Biochemist: The target is a plasmid stabilization system protein: MVGSQEFRNKIRSMISQKYNLEFLGSNFDQIASFISESKAQKIYSWVQGVIEKKIQPITISSKKKYKDWRINELMAFRHPFNIDNVEYRIMFIKVKNSFYIEFHLGDHKYYDTVRKSLDLKKGSY

The starting nanobody is: EVQLVESGGGVVQPGGSLRLSCVASRITDFLFFRAWYRQTPGNQRDWLATIYRNGLAFYADSVKGRFTVSRDNAKNTVYLQMNSLRPEDTALYYCRDLAYDYWGQGTLVTVSS

Structure prediction before any mutation:
Amino acid sequence: MVGSQEFRNKIRSMISQKYNLEFLGSNFDQIASFISESKAQKIYSWVQGVIEKKIQPITISSKKKYKDWRINELMAFRHPFNIDNVEYRIMFIKVKNSFYIEFHLGDHKYYDTVRKSLDLKKGSY
Amino acid sequence: EVQLVESGGGVVQPGGSLRLSCVASRITDFLFFRAWYRQTPGNQRDWLATIYRNGLAFYADSVKGRFTVSRDNAKNTVYLQMNSLRPEDTALYYCRDLAYDYWGQGTLVTVSS
């Protein structure tokens, strides 16, 4: 199993230092501690592929344009994975035209809570 | 341009409580991401809490259960309620707009007997 701090550090090392990256999730460290080393490597490969634009992530856009912002949309990227038949999701939240990124880790209920809080469209599959 | 002003810092005994405020000087209904940070001399600023526009909040492990972030959208204000304060909470506390990366000037909290 990977350590939670090792998992965070690896993800941070893949993202340009100019970005403010926050790791969020109601049980982030607990969930991260249950990720096998082989599953973690698949997650790292997906993160790197998305950053390098070699993988097209599942993208969820906002329902509305935000007035009085110099941004047009929030972008959410999600990637499902399983631990012992329980489905979890990685979720990037990025504000377009900014240097702010959130990396979320949680189950489907956590994902829906965050999605609804940000007025993101219900999942498109 | 958004300008953030923190207030409410001061001197408090260990175990005490303090409420910080962060007021945005320009009214925007769509500032989604406000956060609190703190900094001691010679160290990086530490993330404490983030609050979304609808009130959903996230906390660093070091402050969970003691600090509560909240907001009053009508006043363009975000609050940090700090309870069970400890000497290690002594720091300069900053409010931040995460989307535009604006910082306030900070408000000093000192926890000492």

Structural biologist: All the structures and binding effects here are computed estimates, and only experiments could confirm them.

Biochemist: Numbering each chain sequentially, the first step changes the binder's phenylalanine 58 to threonine. Is the variant predicted to be a stronger or weaker binder?

Structural biologist: Far weaker. Phe58, in CDR2, rests against the target's Leu24, His104 and Tyr110. With threonine there is no reliable binding pose, probably because a small polar group cannot cover that patch.

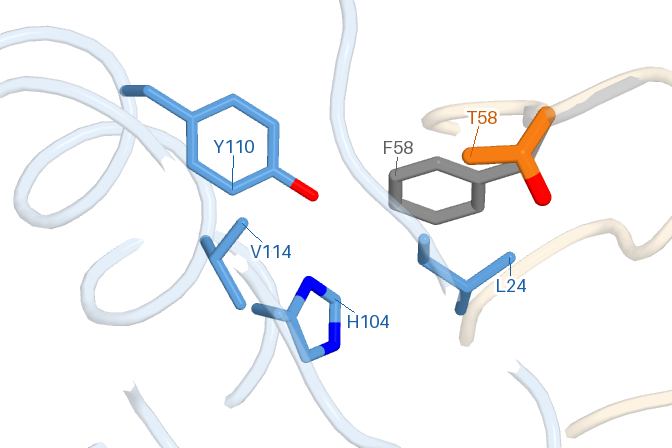
Phenylalanine 58 (gray) to threonine (orange), overlaid on the parent pose, with target Leu24, His104 and Tyr110 in blue. Only one of the repeated predictions is pictured each time, with dashes for its possible hydrogen bonds; the text counts only contacts that most of the models share.

Biochemist: Gain, loss or no change from phenylalanine 32 to tyrosine, tyrosine 52 to arginine and leucine 56 to proline together?

Structural biologist: A large predicted loss. In CDR1, Phe32 touches target Tyr66. In CDR2, Tyr52 hydrogen-bonds to target Glu102 and His104, while Leu56 lies on the target helix at Thr113, Val114 and Ser117. The variant has no dependable pose, and I can't single out one substitution.

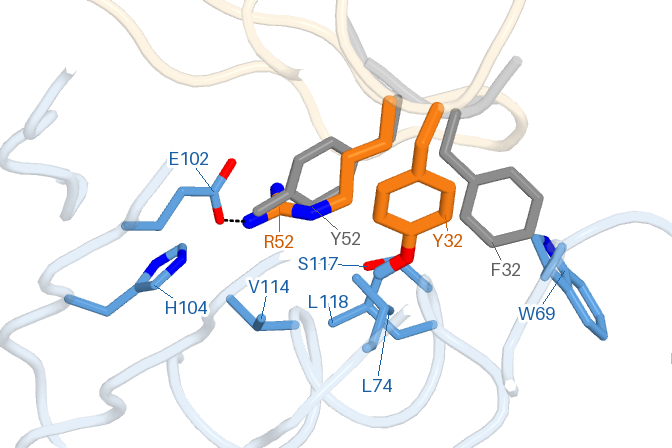
Tyrosine 52 to arginine and phenylalanine 32 to tyrosine, with target Trp69, Glu102 and His104.

Biochemist: What's the verdict on tyrosine 52 to lysine alone?

Structural biologist: Very unfavorable, with much weaker predicted binding and no convincing pose. Lysine might seem a good partner for target Glu102, but a flexible charged chain probably cannot replace a ring that packs against target Ser117 and Leu118 while positioning a hydroxyl.

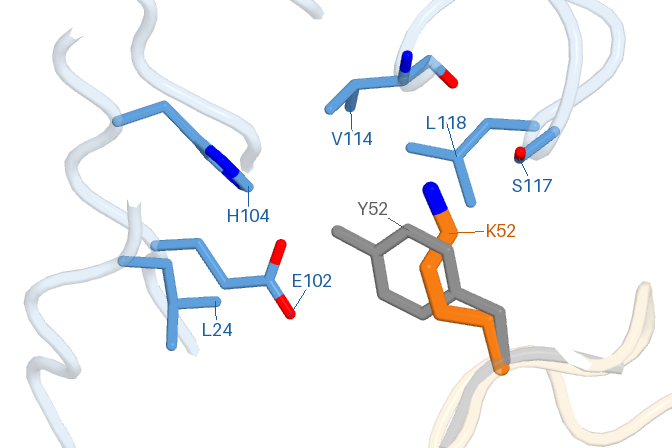
Tyrosine 52 to lysine, overlaid on the parent pose, with target Glu102, His104 and Leu118.

Biochemist: Which direction does binding move with leucine 31 to glutamine?

Structural biologist: Upward, in the prediction, so Gln31 enters the parent sequence. This CDR1 leucine only grazes target Trp69, and glutamine makes no lasting contact. A polar group may suit an exposed position, but the contacts don't explain the gain.

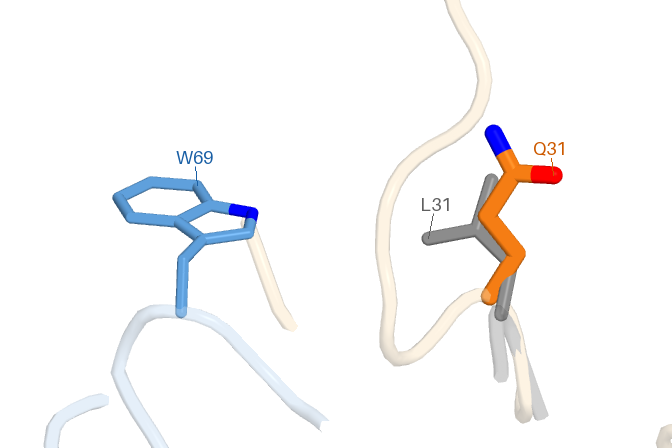
Leucine 31 to glutamine, with target Trp69.

Biochemist: With leucine 56 to isoleucine, does the binder still hold on as well?

Structural biologist: No, it is predicted to hold far less well. Leucine sits against target Thr113, Val114 and Ser117, whereas isoleucine just brushes Thr113 and Ser117. The binder's Phe33 also loses target Tyr100 and Glu102. Branching closer to the backbone seems to spoil the fit against the helix, despite the equal size.

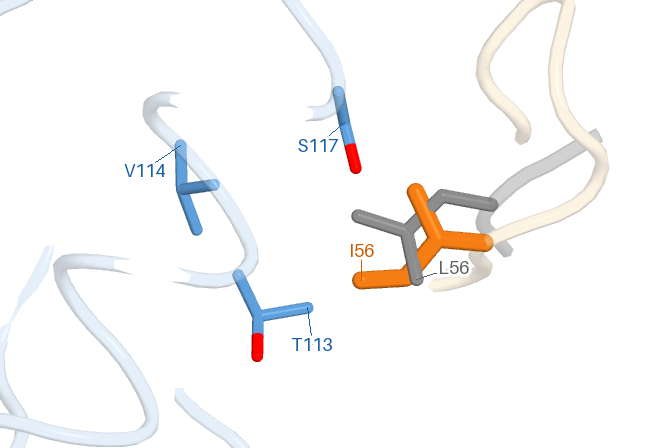
Leucine 56 to isoleucine, with target Thr113, Val114 and Ser117.

Biochemist: Does phenylalanine 32 to tyrosine, by itself, give a stronger or weaker binder?

Structural biologist: Neither; predicted binding is about equivalent, and the parent keeps Phe32. Phenylalanine here touches target Tyr66 and Leu118, and tyrosine retains only Tyr66. The hydroxyl seems tolerated, which suggests the earlier triple failed through position 52, position 56 or both.

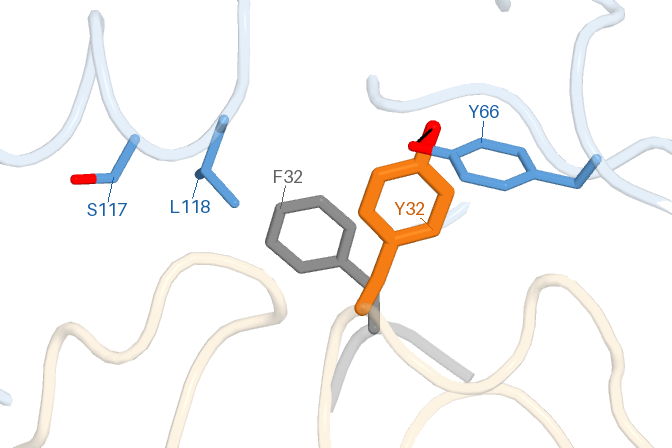
Phenylalanine 32 to tyrosine, with target Tyr66 and Leu118.

Biochemist: Gain, loss or no change from combining aspartate 29 to methionine, tyrosine 52 to isoleucine and leucine 56 to valine?

Structural biologist: A heavy predicted loss, with no trustworthy pose. The binder's Asp29, in CDR1, hardly meets target Asp68, so I suspect the other two. Isoleucine cannot make Tyr52's hydrogen bonds, and valine branches early like the isoleucine tried at 56. None is isolated here, though.

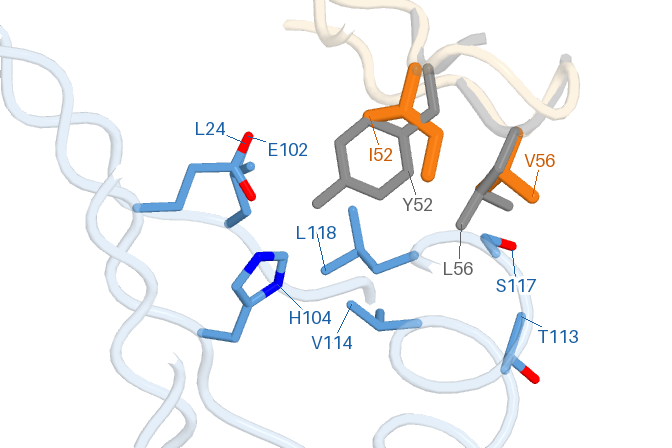
Tyrosine 52 to isoleucine and leucine 56 to valine, overlaid on the parent pose, with target Glu102, His104 and Val114.

Biochemist: What's the verdict on tyrosine 52 to lysine now that the parent carries Gln31?

Structural biologist: Again much weaker predicted binding, without a settled pose. The glutamine evidently cannot make up for losing the tyrosine's bonds to target Glu102 and His104 and its packing on Leu118.

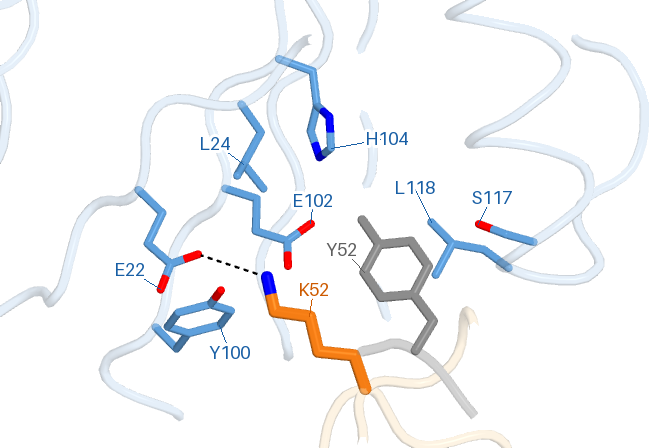
Tyrosine 52 to lysine, with target Glu102, His104, Ser117 and Leu118.

Biochemist: Which way does binding move with phenylalanine 58 to methionine?

Structural biologist: Sharply downward in the prediction, and no pose is reliable. Methionine is hydrophobic and fairly large, yet it fails as threonine does. I infer that the target's Leu24, His104 and Tyr110 favor a flat, rigid ring.

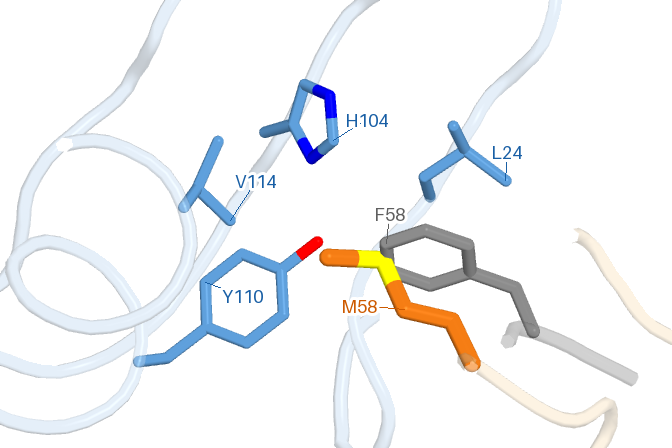
Phenylalanine 58 to methionine, with target Leu24, His104 and Tyr110.

Biochemist: Does the tyrosine 52 to threonine variant hold on as well as the parent?

Structural biologist: No, its predicted hold is far poorer, with no clear pose. Threonine keeps a hydroxyl, but presumably too near the backbone to reach target Glu102 and His104, and it has no ring to lay against Leu118.

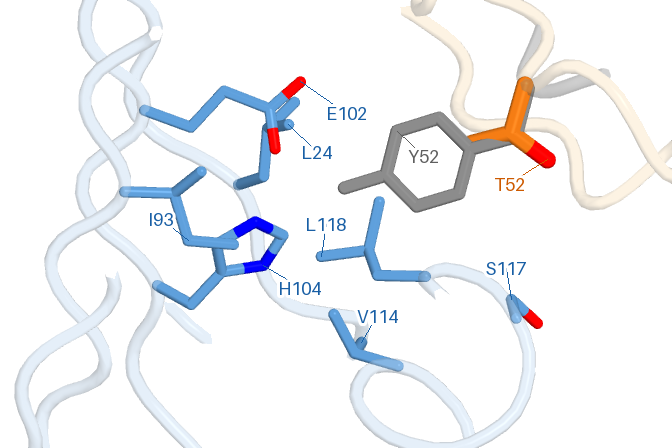
Tyrosine 52 to threonine, overlaid on the parent pose, with target Glu102, His104 and Leu118.

Biochemist: Stronger or weaker with the binder's aspartate 29 to histidine?

Structural biologist: Stronger, by prediction, and His29 joins Gln31 in the parent sequence. The aspartate skims target Asp68, while histidine has no persistent contact. Removing a negative charge near another may help, though that is only an inference.

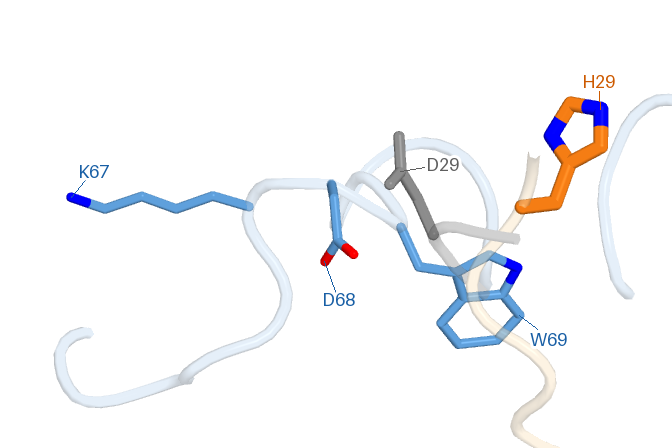
Aspartate 29 to histidine, with target Lys67, Asp68 and Trp69.

Biochemist: Gain, loss or no change from taking that histidine 29 to phenylalanine?

Structural biologist: A predicted loss. Neither ring steadily touches the target, but the binder's Phe32 loses target Leu118, its Phe33 loses Glu102, and its Ala99 loses a backbone hydrogen bond to Ser98. Phenylalanine also lacks the negative charge, so charge cannot be everything; the greasier ring may shift CDR1.

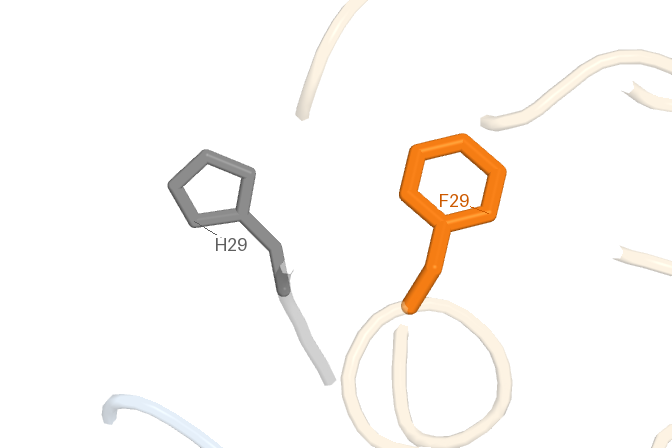
Histidine 29 to phenylalanine, with no target residue near enough to draw.

Biochemist: What's the verdict on alanine 99 to valine, in CDR3?

Structural biologist: Indifferent: no real change in predicted binding, so Ala99 stays. Valine trades the backbone bond to target Ser98 for packing on target Val95 and Tyr100. The binder's His29 gains target Trp69 and Arg70, and its Phe30 a backbone bond with Asp68, while framework Trp47 loses packing on Glu22. The exchanges appear to cancel.

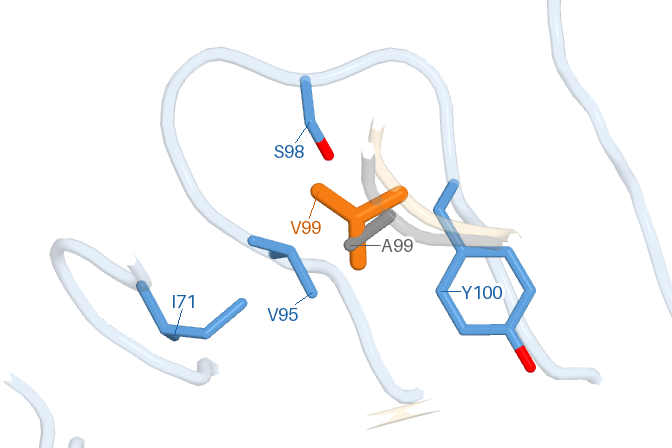
Alanine 99 to valine, with target Val95, Ser98 and Tyr100.

Biochemist: Which direction does binding take with tyrosine 52 to phenylalanine?

Structural biologist: Steeply downward, as modelled, with no secure pose. Only the hydroxyl is removed, which points to the hydrogen bonds with target Glu102 and His104 as critical. Together with threonine and lysine, this suggests the site needs both the hydroxyl and the ring that places it.

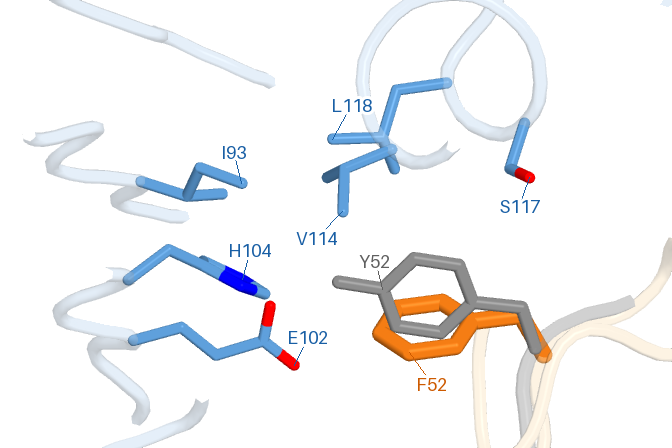
Tyrosine 52 to phenylalanine, overlaid on the parent pose, with target Glu102 and His104.

Biochemist: With glutamine 31 to leucine, asparagine 54 to aspartate and alanine 99 to valine together, does the binder hold on as well?

Structural biologist: Yes, and even better in the prediction, so all three enter the parent sequence. Leu31 grazes target Trp69 again. Asp54, in CDR2, keeps asparagine's hydrogen bond and packing with target Ser117. Val99 gives up the bond to target Ser98 and nestles against Ile71 and Val95. The binder's His29 gains target Arg70 and its Phe30 bonds to the Asp68 backbone, though its Tyr52 loses Ser117. Valine alone makes no difference and leucine reverses an earlier gain, but Asp54 is never isolated, so the credit belongs to the combination.

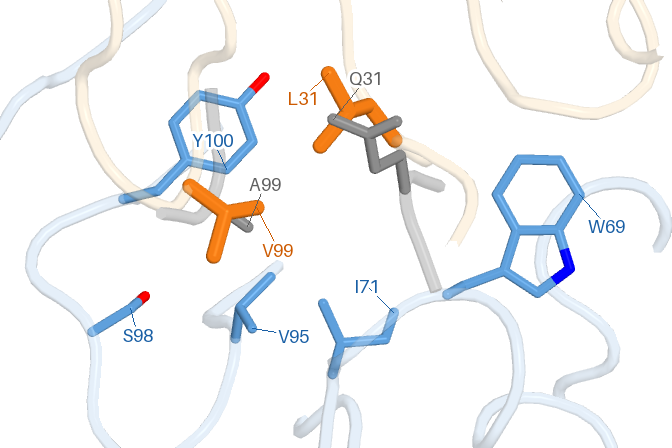
Alanine 99 to valine and glutamine 31 to leucine, with target Trp69, Ile71 and Val95.

Biochemist: Does the binder's tyrosine 102 to serine make it stronger or weaker?

Structural biologist: Weaker, according to the prediction. Neither residue at this CDR3 position keeps a target contact, yet the binder's Val99 comes away from target Ile71. The tyrosine may support the loop's shape.

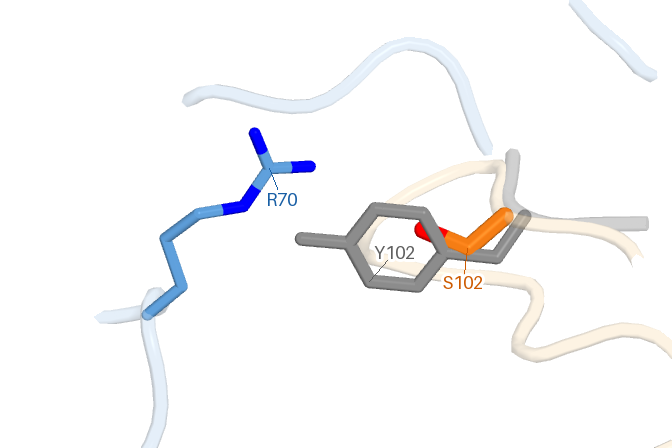
Binder tyrosine 102 to serine, with target Arg70.

Biochemist: Gain, loss or no change from arginine 96 to alanine?

Structural biologist: Essentially no predicted change, and Arg96 stays. Its hydrogen bond to target Asn20 disappears, but its CDR3 neighbors seem to compensate: Leu98 packs against Asn20, and Asp101 hydrogen-bonds to it.

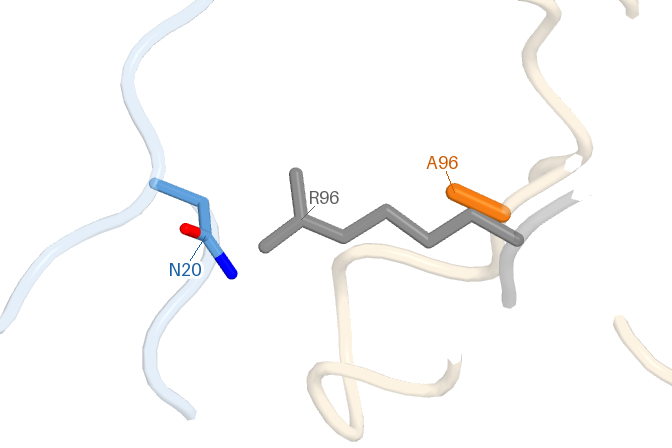
Arginine 96 to alanine, with target Asn20.

Biochemist: What's the verdict on phenylalanine 33 to aspartate?

Structural biologist: Strongly unfavorable: predicted binding falls and no credible pose remains. This CDR1 ring sits among the target's Leu74, Val95, Tyr100, Glu102 and Leu118. Aspartate would leave that largely hydrophobic pocket underfilled and put a negative charge beside Glu102.

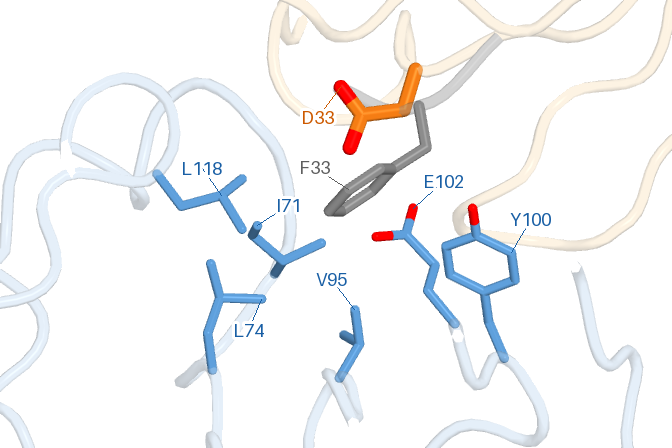
Phenylalanine 33 to aspartate, overlaid on the parent pose, with target Leu74, Val95, Glu102 and Leu118.

Biochemist: Which way does binding move with aspartate 54 to asparagine, leucine 98 to lysine and valine 99 to proline?

Structural biologist: Far downward in the prediction. Lys98 keeps leucine's packing on target Glu22 and Tyr100 and even adds a salt bridge to Glu22. However, Asn54 lacks the hydrogen bond to target Ser117, and Pro99 keeps Val95 but loses Ile71. The binder's Phe32 also leaves target Tyr66, and its Trp47 and Arg96 lose their bonds to Glu22 and Asn20. One salt bridge apparently cannot offset all that, though no single substitution can be blamed.

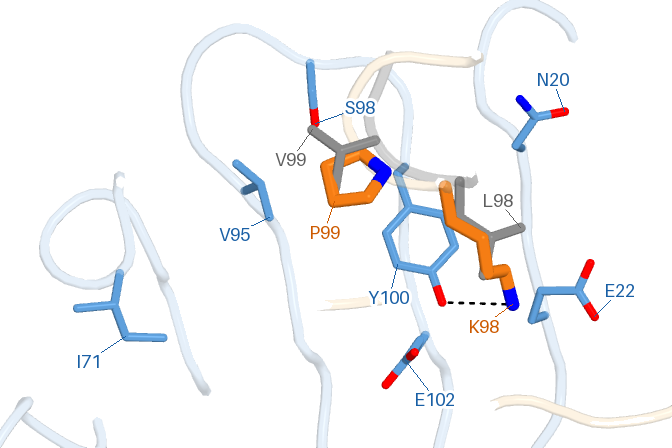
Leucine 98 to lysine and valine 99 to proline, with target Glu22, Ile71, Val95 and Tyr100.

Biochemist: Which design is best overall?

Structural biologist: The one with His29, Asp54 and Val99, and leucine restored at 31. It is predicted to bind far better than the start, with a confidently modelled interface: EVQLVESGGGVVQPGGSLRLSCVASRITHFLFFRAWYRQTPGNQRDWLATIYRDGLAFYADSVKGRFTVSRDNAKNTVYLQMNSLRPEDTALYYCRDLVYDYWGQGTLVTVSS

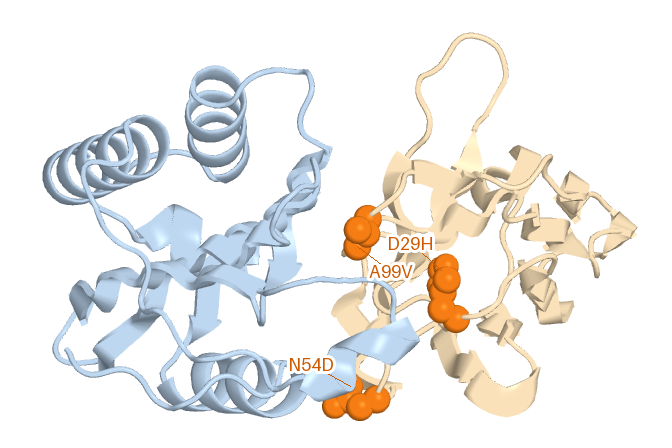
The final complex, with the target pale blue, the binder pale orange and side chains that differ from the start as orange spheres.

Biochemist: So what does this target want from a binder?

Structural biologist: The predictions favor four anchors in CDR1 and CDR2. Phe33 fills the pocket around target Leu74, Val95 and Leu118. Tyr52 presents its hydroxyl to target Glu102 and His104. Leu56 fits the target helix at Thr113, Val114 and Ser117, and Phe58 covers target Leu24, His104 and Tyr110.

Around those, the predictions favor histidine over aspartate or phenylalanine at binder position 29, Asp54 and Val99 in combination with Leu31, and keeping the binder's Tyr102. Position 32 accepts phenylalanine or tyrosine, and Arg96 appears dispensable. They argue against a negative charge at 33, losing the ring or hydroxyl at 52, early branching at 56, and a nonaromatic side chain at 58.